Biochemist: The target is cytochrome C oxidase subunit I from Streptomyces, possibly just one domain: MQAEREQAQREAEALCARLPWLTTGQAEDLTRHYTEQRLGLTRQALQAFADRAGRLRGEYEARYADLRRTLLRRHAVWACLLLASSIGVSTGATWLTR

The starting antibody Fv is: VH: QVQLTESGPGLVAPSQSLSITCTVSGFSLTSYYVHWVRQPPGKGLEWLVVIMTGGTAYYNSALKSRLSISKDNSKSQVFLKMNSLQTDDTAMYYCARLYPENYWGQGTTLTVSS VL: DIELTQSPATLSVTPGDSVSLSCRASQSVGNYLHWYQQKSHESPRLLIKYASTLESGIPSRFSGSGSGTDFTLSINSVETEDFGMYFCQQVATREETFGGGTKLEIK

Structure prediction before any mutation:
């Protein structure tokens, strides 16, 4: 952020050096407008990136939540199957020993 | 409110160096240029130097070999240095922001005398 | 570099008079010329920018004219607060220049 401002200022100063007919006031005005425009473009790019990242994070979180629910259902099914099997073996063993 | 305030040593011996500080408020040195102008007693104004927002400067060509300018953006201070002072460097020294609006400090007097 | 020659060096007038101050450049500065007033023990005050544009807050009795090398500051009906020094400044080049000044004094 501060480094970006300093870079924009150096770019504008280099441009003004190549335009020696500009007055000091014109060079100052150009530098200010160039710097503001350059920082504005950087903010627009960062905002677009942040928006895209936010959409991606939202999609990832939705997929993670869905996967987690699926895994929990599958663990619940497996646990129920294991419990039912244990009960069945125990019940079956009791009956057969009889 | 935009203000500029100069401070300097007041009295300096010949052949010595001058260092004057301009402290600004109400605006950022990252956005505006600052100029130095001097005025010998009873005489006219003489433009000395401008420092740009990125730190590059343009100097009065007759004085360029003796002048240097720098600034500290975080302290809102601009520093003027002049070497090899002579009695004819005695003057009121002003810092100013000239564009887009015109603001001047009240000036600081430098006397070069043995 | 560009030299600015102001004339007259001193102008003595009575309040109520109208006056004209001259500034002549050694080469063309287009309309890139400003006029300042400086009263005793004060910093300069901008009056006219770009040869003819009156700065905000400056009385309308002040006006500027000219382009190129010849410029005039006019004061219509001088008031007592107008006495002091007047300077022109060229800003056409990055090494800016002031004129030698015209003293406007009473009587």
């Amino acid at each position: 952020m501060q480094a970006e401002r300093e870079q924009a200022q150096r770019e504008a100063e280099a441009l003004c050096a190549r335009l020696p007919w500009l007055t000091t006031g014109q060079a100052e005005d150009l530098t200010r407008h160039y710097t503001e425009q350059r920082l504005g473009l950087t903010r627009q790019a960062l905002q677009a990136f942040a928006d895209r990242a936010g959409r991606l994070r939202g999609e990832y979180e939705a997929r993670y939540a869905d996967l987690r629910r699926t895994l929990l259902r599958r663990h619940a099914v497996w646990a129920c199957l294991l419990l039912a099997s244990s009960i069945g073996v125990s019940t079956g063993a009791t009956w057969l020993t009889r | 409110q935009v203000q500029l305030t100069e401070s300097g040593p007041g009295l300096v011996a010949p052949s010595q160096s001058l260092s004057i500080t301009c402290t600004v408020s109400g605006f950022s040195l990252t956005s505006y240029y600052v100029h130095w102008v001097r005025q010998p007693p009873g005489k006219g104004l003489e433009w000395l130097v401008v420092i740009m927002t990125g730190g590059t400067a343009y100097y009065n060509s007759a004085l360029k070999s003796r002048l240097s300018i720098s600034k500290d953006n975080s302290k809102s201070q601009v520093f003027l240095k002049m070497n090899s002072l002579q009695t004819d460097d005695t003057a009121m020294y002003y810092c100013a922001r000239l564009y887009p609006e015109n603001y001047w400090g009240q000036g600081t007097t430098l006397t070069v005398s043995s | 570099d560009i030299e600015l020659t102001q004339s007259p060096a001193t102008l003595s007038v009575t309040p109520g008079d109208s006056v004209s101050l001259s500034c002549r450049a050694s080469q063309s500065v287009g309309n890139y010329l400003h006029w300042y007033q400086q009263k005793s023990h004060e910093s300069p005050r901008l009056l006219i920018k770009y040869a003819s544009t009156l700065e905000s807050g400056i009385p309308s009795r002040f006006s500027g004219s000219g382009s190129g090398t010849d410029f005039t500051l006019s004061i219509n009906s001088v008031e007592t607060e107008d006495f002091g020094m007047y300077f022109c400044q060229q800003v056409a080049t990055r090494e800016e220049t002031f004129g030698g000044g015209t003293k406007l004094e009473i009587k």

Structural biologist: All structures and binding effects here are computed estimates that only experiments could confirm.

Biochemist: Numbering each chain sequentially, explain what heavy-chain Y99H, in CDR-H3, does to binding.

Structural biologist: Tyr99 has no assignable contacts, because the starting design lacks a reliable pose. The mutation leaves predicted binding essentially unchanged and the pose still uncertain, so the baseline stays.

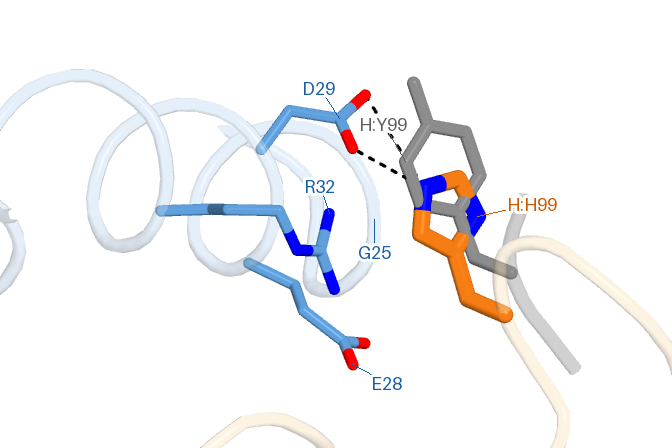
Heavy-chain Y99H near target Gly25, Glu28 and Asp29, with the old side chain gray, the new orange and target residues blue. In every panel, a dashed line is a polar contact in that particular model; a bond that most other predictions lack is treated as absent in the text.

Biochemist: What does heavy-chain G54R, in CDR-H2, do to the strength of the complex?

Structural biologist: Gly54 has no known partners either. Nothing notable is predicted: adding a long, positive side chain still gives no settled pose, and glycine stays.

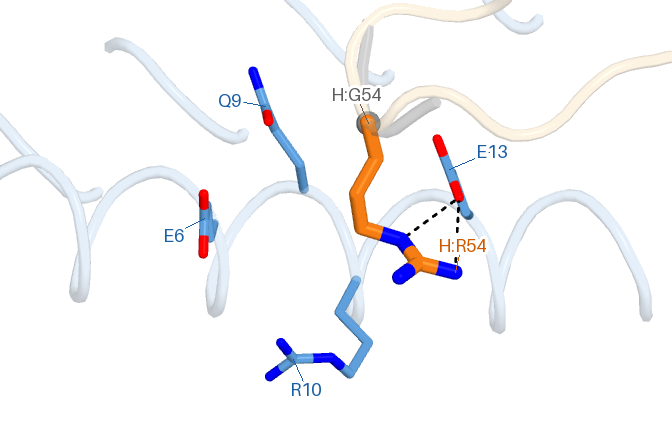
Heavy-chain G54R near target Gln9, Arg10 and Glu13, with the old binder overlaid on the new pose.

Biochemist: Does heavy-chain T53M, in CDR-H2, together with Y99H strengthen or weaken the complex?

Structural biologist: Neither original residue has defined contacts. The pair strengthens the modelled complex and enters the baseline. A pose emerges, with Met53 against target Gln9, Glu28, Thr31 and Arg32, its backbone hydrogen-bonded to Glu13. His99 rests on target Gly25, Glu28 and Asp29, hydrogen-bonding to Asp29 and the Gly25 backbone. Since Y99H alone changes little, methionine's packing probably matters, but it may need the histidine.

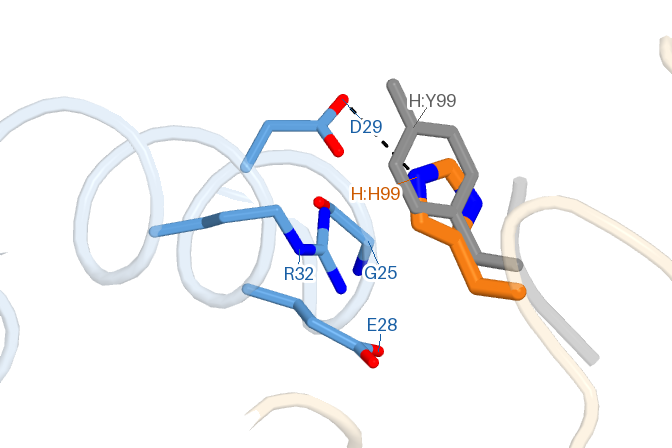
Heavy-chain Y99H with target Gly25, Glu28, Asp29 and Arg32.

Biochemist: Can a variant with heavy-chain L98D and H99Y out-bind the baseline?

Structural biologist: Leu98 has no consistent target contact, while His99 holds target Gly25, Glu28 and Asp29. The variant is predicted to fall far short and is dropped. No dependable pose remains. Losing histidine's hydrogen bonds or adding negative charge near an acidic patch could be responsible; this step cannot separate them.

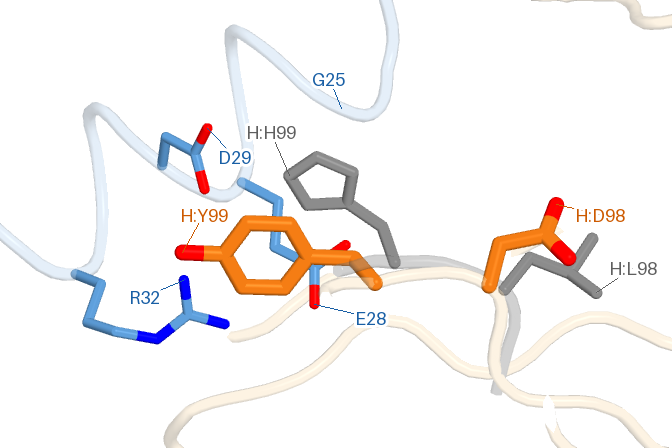
Heavy-chain L98D and H99Y overlaid on the earlier pose, near target Gly25, Glu28 and Asp29.

Biochemist: Is binding better after heavy-chain M53E, or not?

Structural biologist: Met53 lies against target Gln9, Glu28, Thr31 and Arg32. Predicted binding is worse, so methionine stays. The pose becomes uncertain, perhaps because a carboxylate sits poorly near target Glu13 and Glu28.

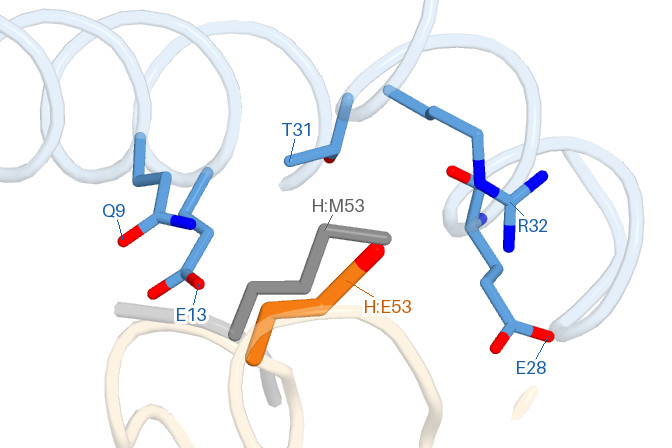
Heavy-chain M53E with target Gln9, Glu13, Glu28, Thr31 and Arg32.

Biochemist: Explain what heavy-chain S31D, in CDR-H1, and M52W, in CDR-H2, do together.

Structural biologist: Ser31's backbone hydrogen-bonds to target Arg32, and Met52 touches target Glu13. The pair enhances predicted binding, and both carry forward. Asp31 keeps the backbone bond and adds a salt bridge to target Arg5, while Trp52's broad ring covers target Glu13, Cys16 and Ala27. Either could account for the gain.

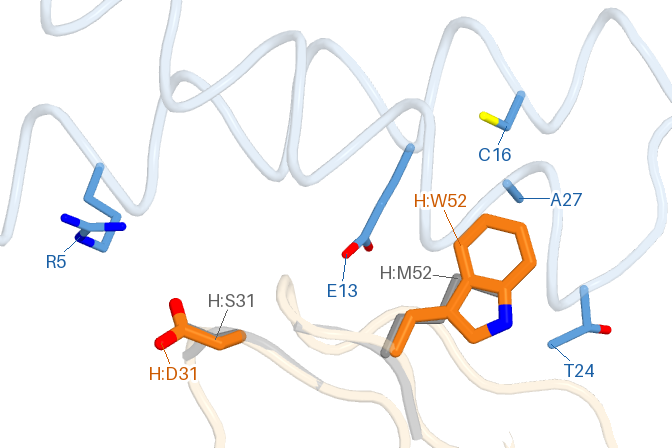
Heavy-chain S31D and M52W with target Arg5, Glu13, Cys16 and Ala27.

Biochemist: What does heavy-chain T56I, in CDR-H2, do to the complex?

Structural biologist: Thr56 hydrogen-bonds to target Glu13 through both backbone and side chain. The mutation strengthens the computed complex and joins the baseline. Ile56 gives up those bonds and simply leans on Glu13. Nonpolar packing may be worth more here, though the contacts alone don't explain the gain.

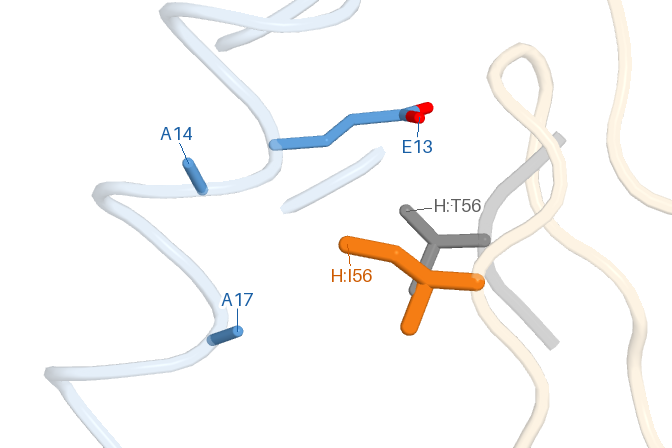
Heavy-chain T56I with target Glu13, Ala14 and Ala17.

Biochemist: Does heavy-chain D31H strengthen or weaken it?

Structural biologist: In this baseline model, Asp31 shows only its backbone bond to target Arg32. The prediction is neither, so aspartate stays. His31 keeps that bond and both touches and hydrogen-bonds to target Arg5, while heavy-chain Tyr32 settles against Arg32. Extra contacts evidently need not improve a design.

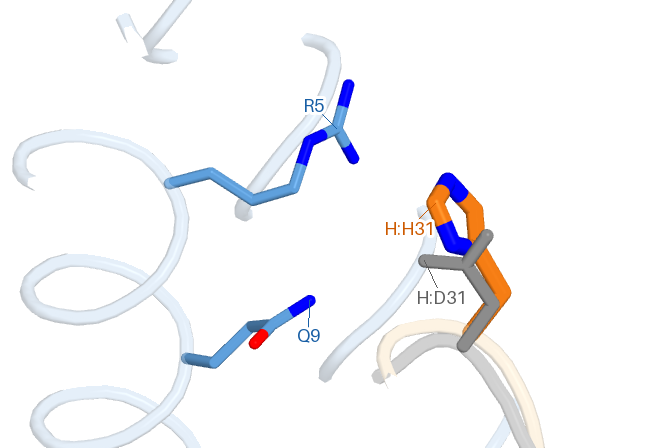
Heavy-chain D31H with target Arg5 and Gln9.

Biochemist: On this baseline, can heavy-chain M53E come out ahead?

Structural biologist: Met53 now contacts target Gln9, Thr31 and Arg32, with its backbone bound to Glu13. No, the variant falls far short in the predictions and is discarded. The pose again becomes unreliable, suggesting that glutamate cannot replace methionine's nonpolar packing, even with an arginine nearby.

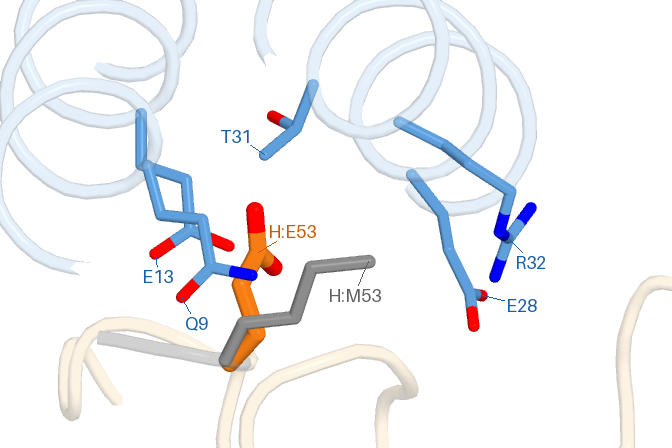
Heavy-chain M53E overlaid on the earlier pose, near target Gln9, Glu13, Thr31 and Arg32.

Biochemist: Is binding better after heavy-chain Y32K, in CDR-H1?

Structural biologist: Tyr32 only grazes target Glu28 and Arg32. Modelled binding is worse, so tyrosine stays. Lys32 just brushes Glu28, and heavy-chain Asp31 loses its backbone bond to Arg32. The ring may help position this loop.

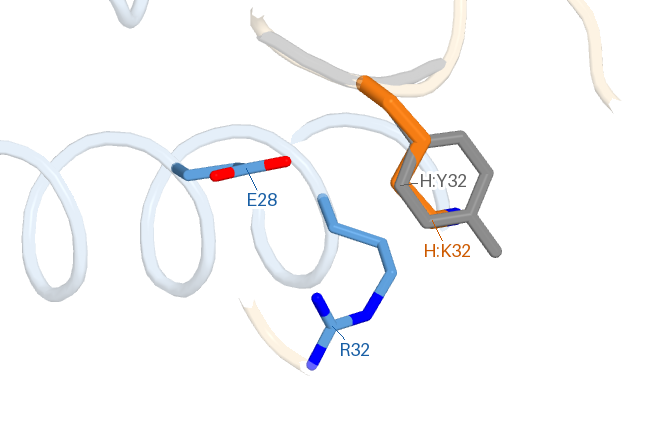
Heavy-chain Y32K with target Glu28 and Arg32.

Biochemist: Explain what light-chain Y32F, in CDR-L1, does to binding.

Structural biologist: This tyrosine rests on target Thr23 and hydrogen-bonds to Gln26. Predicted binding is about the same, and the baseline stands. Phenylalanine keeps the Thr23 contact without the bond, so the hydroxyl seems dispensable.

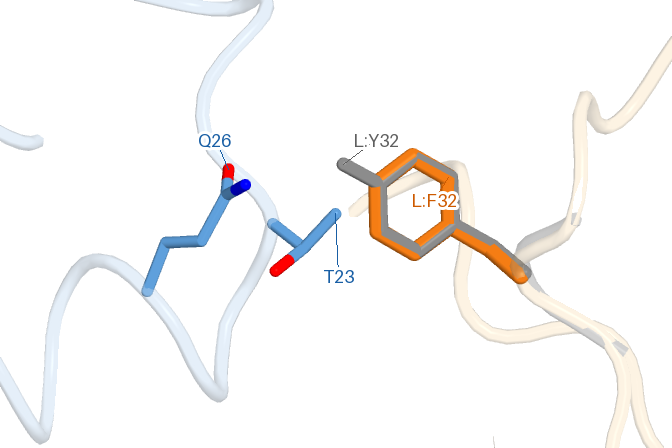
Light-chain Y32F with target Thr23 and Gln26.

Biochemist: What does heavy-chain G54S do to the complex?

Structural biologist: Gly54 offers only a backbone hydrogen bond to target Glu13. Serine strengthens the predicted complex and is kept. It preserves that bond, adds another to Glu13 and touches target Arg10. A small hydroxyl group probably suits the nearby carboxylate; arginine's earlier tie came in a design without a settled pose.

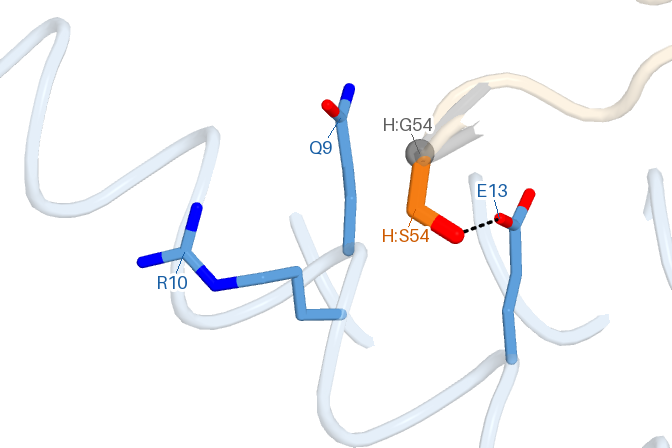
Heavy-chain G54S with target Gln9, Arg10 and Glu13.

Biochemist: Does heavy-chain Y33R, in CDR-H1, strengthen or weaken it?

Structural biologist: Tyr33 packs against target Glu13, Thr24 and Glu28. Its side chain hydrogen-bonds to Glu13 and the Glu28 backbone, and its own backbone also binds Glu28. Arginine greatly weakens the modelled complex and is rejected. No trustworthy pose survives, so complementary charge apparently cannot substitute for the ring's fit.

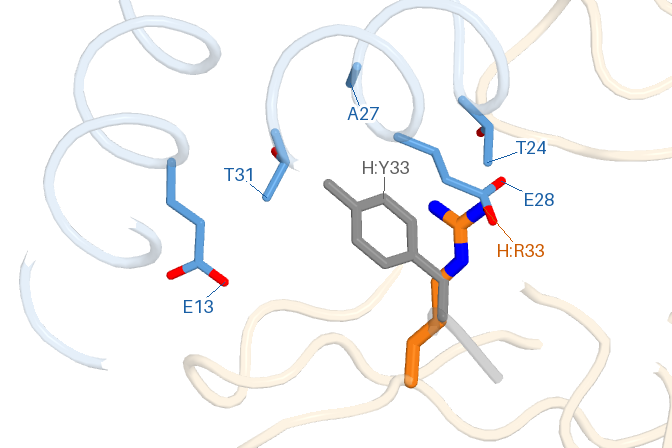
Heavy-chain Y33R with target Glu13, Thr24 and Glu28.

Biochemist: Can heavy-chain Y33D out-bind the baseline?

Structural biologist: It replaces the same ring spanning target Glu13, Thr24 and Glu28. No, predicted binding is far weaker, and tyrosine stays. Asp33 retains packing and a backbone bond with Glu28, but brings negative charge close to both glutamates. Repulsion and the missing ring likely outweigh new contacts from heavy-chain Trp52, Met53 and Ser54.

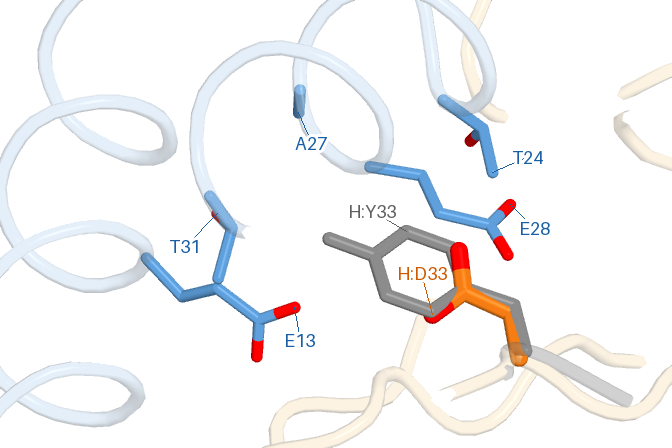
Heavy-chain Y33D with target Glu13, Thr24 and Glu28.

Biochemist: Is binding better after heavy-chain D31N?

Structural biologist: Here Asp31 shows both its salt bridge to target Arg5 and its backbone bond to Arg32. Computed binding is essentially unchanged, so aspartate remains. Asn31 keeps only the backbone bond. With histidine also tying, the salt bridge appears to contribute little.

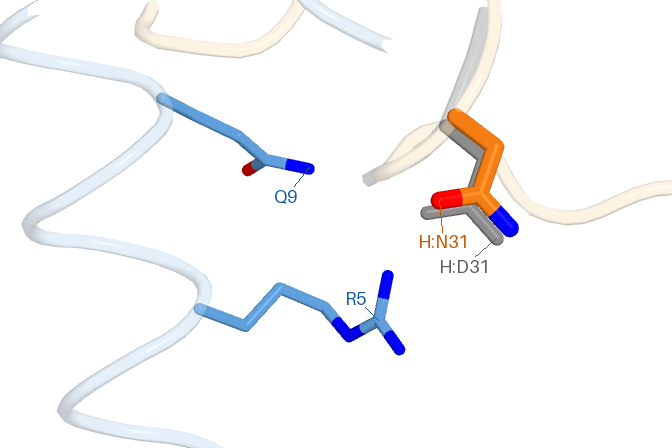
Heavy-chain D31N with target Arg5 and Gln9.

Biochemist: Explain what heavy-chain Y33F does to binding.

Structural biologist: It removes the hydroxyl through which Tyr33 bonds to target Glu13 and the Glu28 backbone. That impairs predicted binding, though less than arginine or aspartate does, and is not adopted. Phe33 packs against target Thr24, Ala27 and Glu28, its backbone still binding Glu28, but loses Glu13 altogether. Both ring and hydroxyl seem to count.

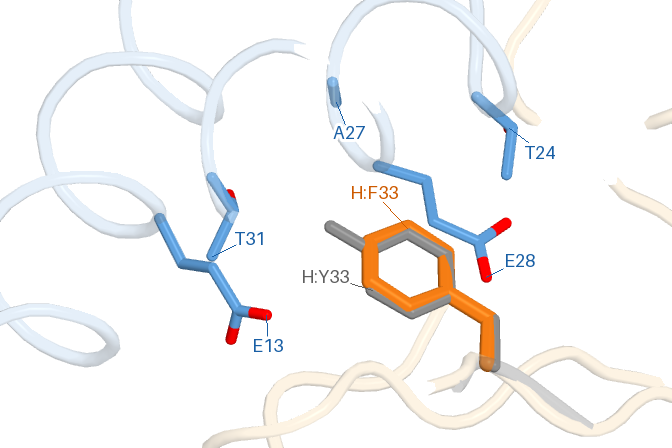
Heavy-chain Y33F with target Glu13, Thr24, Ala27 and Glu28.

Biochemist: What do heavy-chain M53Y and light-chain R94D, in CDR-L3, do together?

Structural biologist: Met53 sits against target Gln9, Thr31 and Arg32, while Arg94 hydrogen-bonds to the backbones of target Cys16, Leu19 and Leu22. The pair greatly weakens the predicted complex and is dropped. The pose is no longer dependable. Aspartate cannot donate arginine's hydrogen bonds, and tyrosine may crowd methionine's site, but neither is isolated.

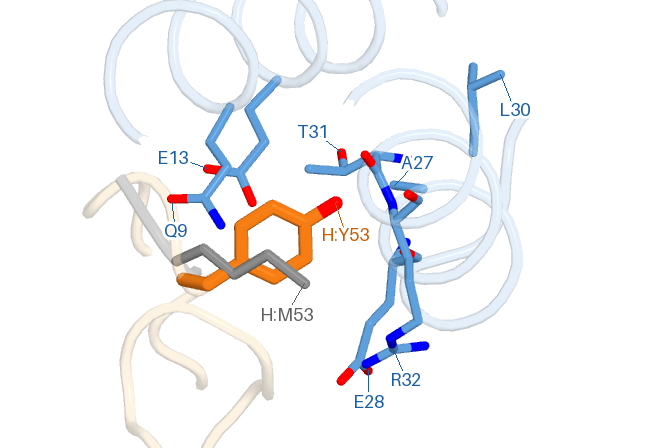
Heavy-chain M53Y overlaid on the earlier pose, near target Gln9, Thr31 and Arg32.

Biochemist: Which design is best overall?

Structural biologist: The one with heavy-chain S31D, M52W, T53M, G54S, T56I and Y99H. It is predicted to bind far better than the start, with moderate confidence in its interface: VH: QVQLTESGPGLVAPSQSLSITCTVSGFSLTDYYVHWVRQPPGKGLEWLVVIWMSGIAYYNSALKSRLSISKDNSKSQVFLKMNSLQTDDTAMYYCARLHPENYWGQGTTLTVSS VL: DIELTQSPATLSVTPGDSVSLSCRASQSVGNYLHWYQQKSHESPRLLIKYASTLESGIPSRFSGSGSGTDFTLSINSVETEDFGMYFCQQVATREETFGGGTKLEIK

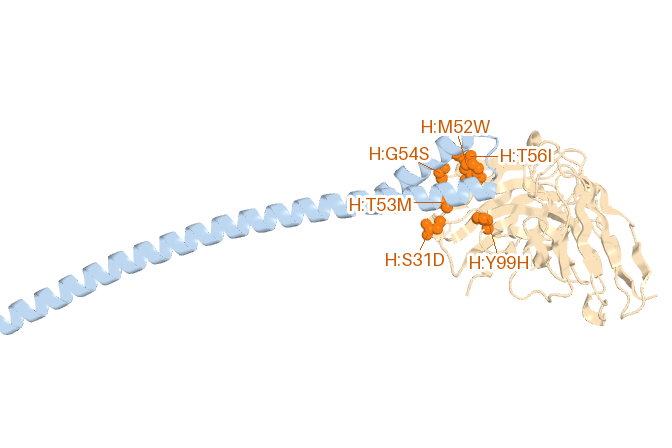
The whole final complex, with the target pale blue, the binder pale orange and mutated side chains as orange spheres.

Biochemist: What does this target want from a binder?

Structural biologist: The predictions favor an interface built around target Glu13 and Glu28. On the heavy chain, that means tyrosine at 33 bridging them, methionine at 53 for packing, a small hydroxyl at 54 and nonpolar isoleucine at 56. Tryptophan at 52 and hydrogen-bonding histidine at 99 belong to the best design, though each enters with another mutation. Position 31 accepts aspartate, asparagine or histidine.

On the light chain, either tyrosine or phenylalanine serves at 32, and Arg94 looks worth keeping for its bonds to the target backbone, although it is never changed alone.

The predictions argue against glutamate at heavy-chain 53, lysine at heavy-chain 32, and either adding charge or removing the hydroxyl at heavy-chain 33. Despite the acidic patch, they favor well-fitted packing and hydrogen bonds over simply adding positive charge.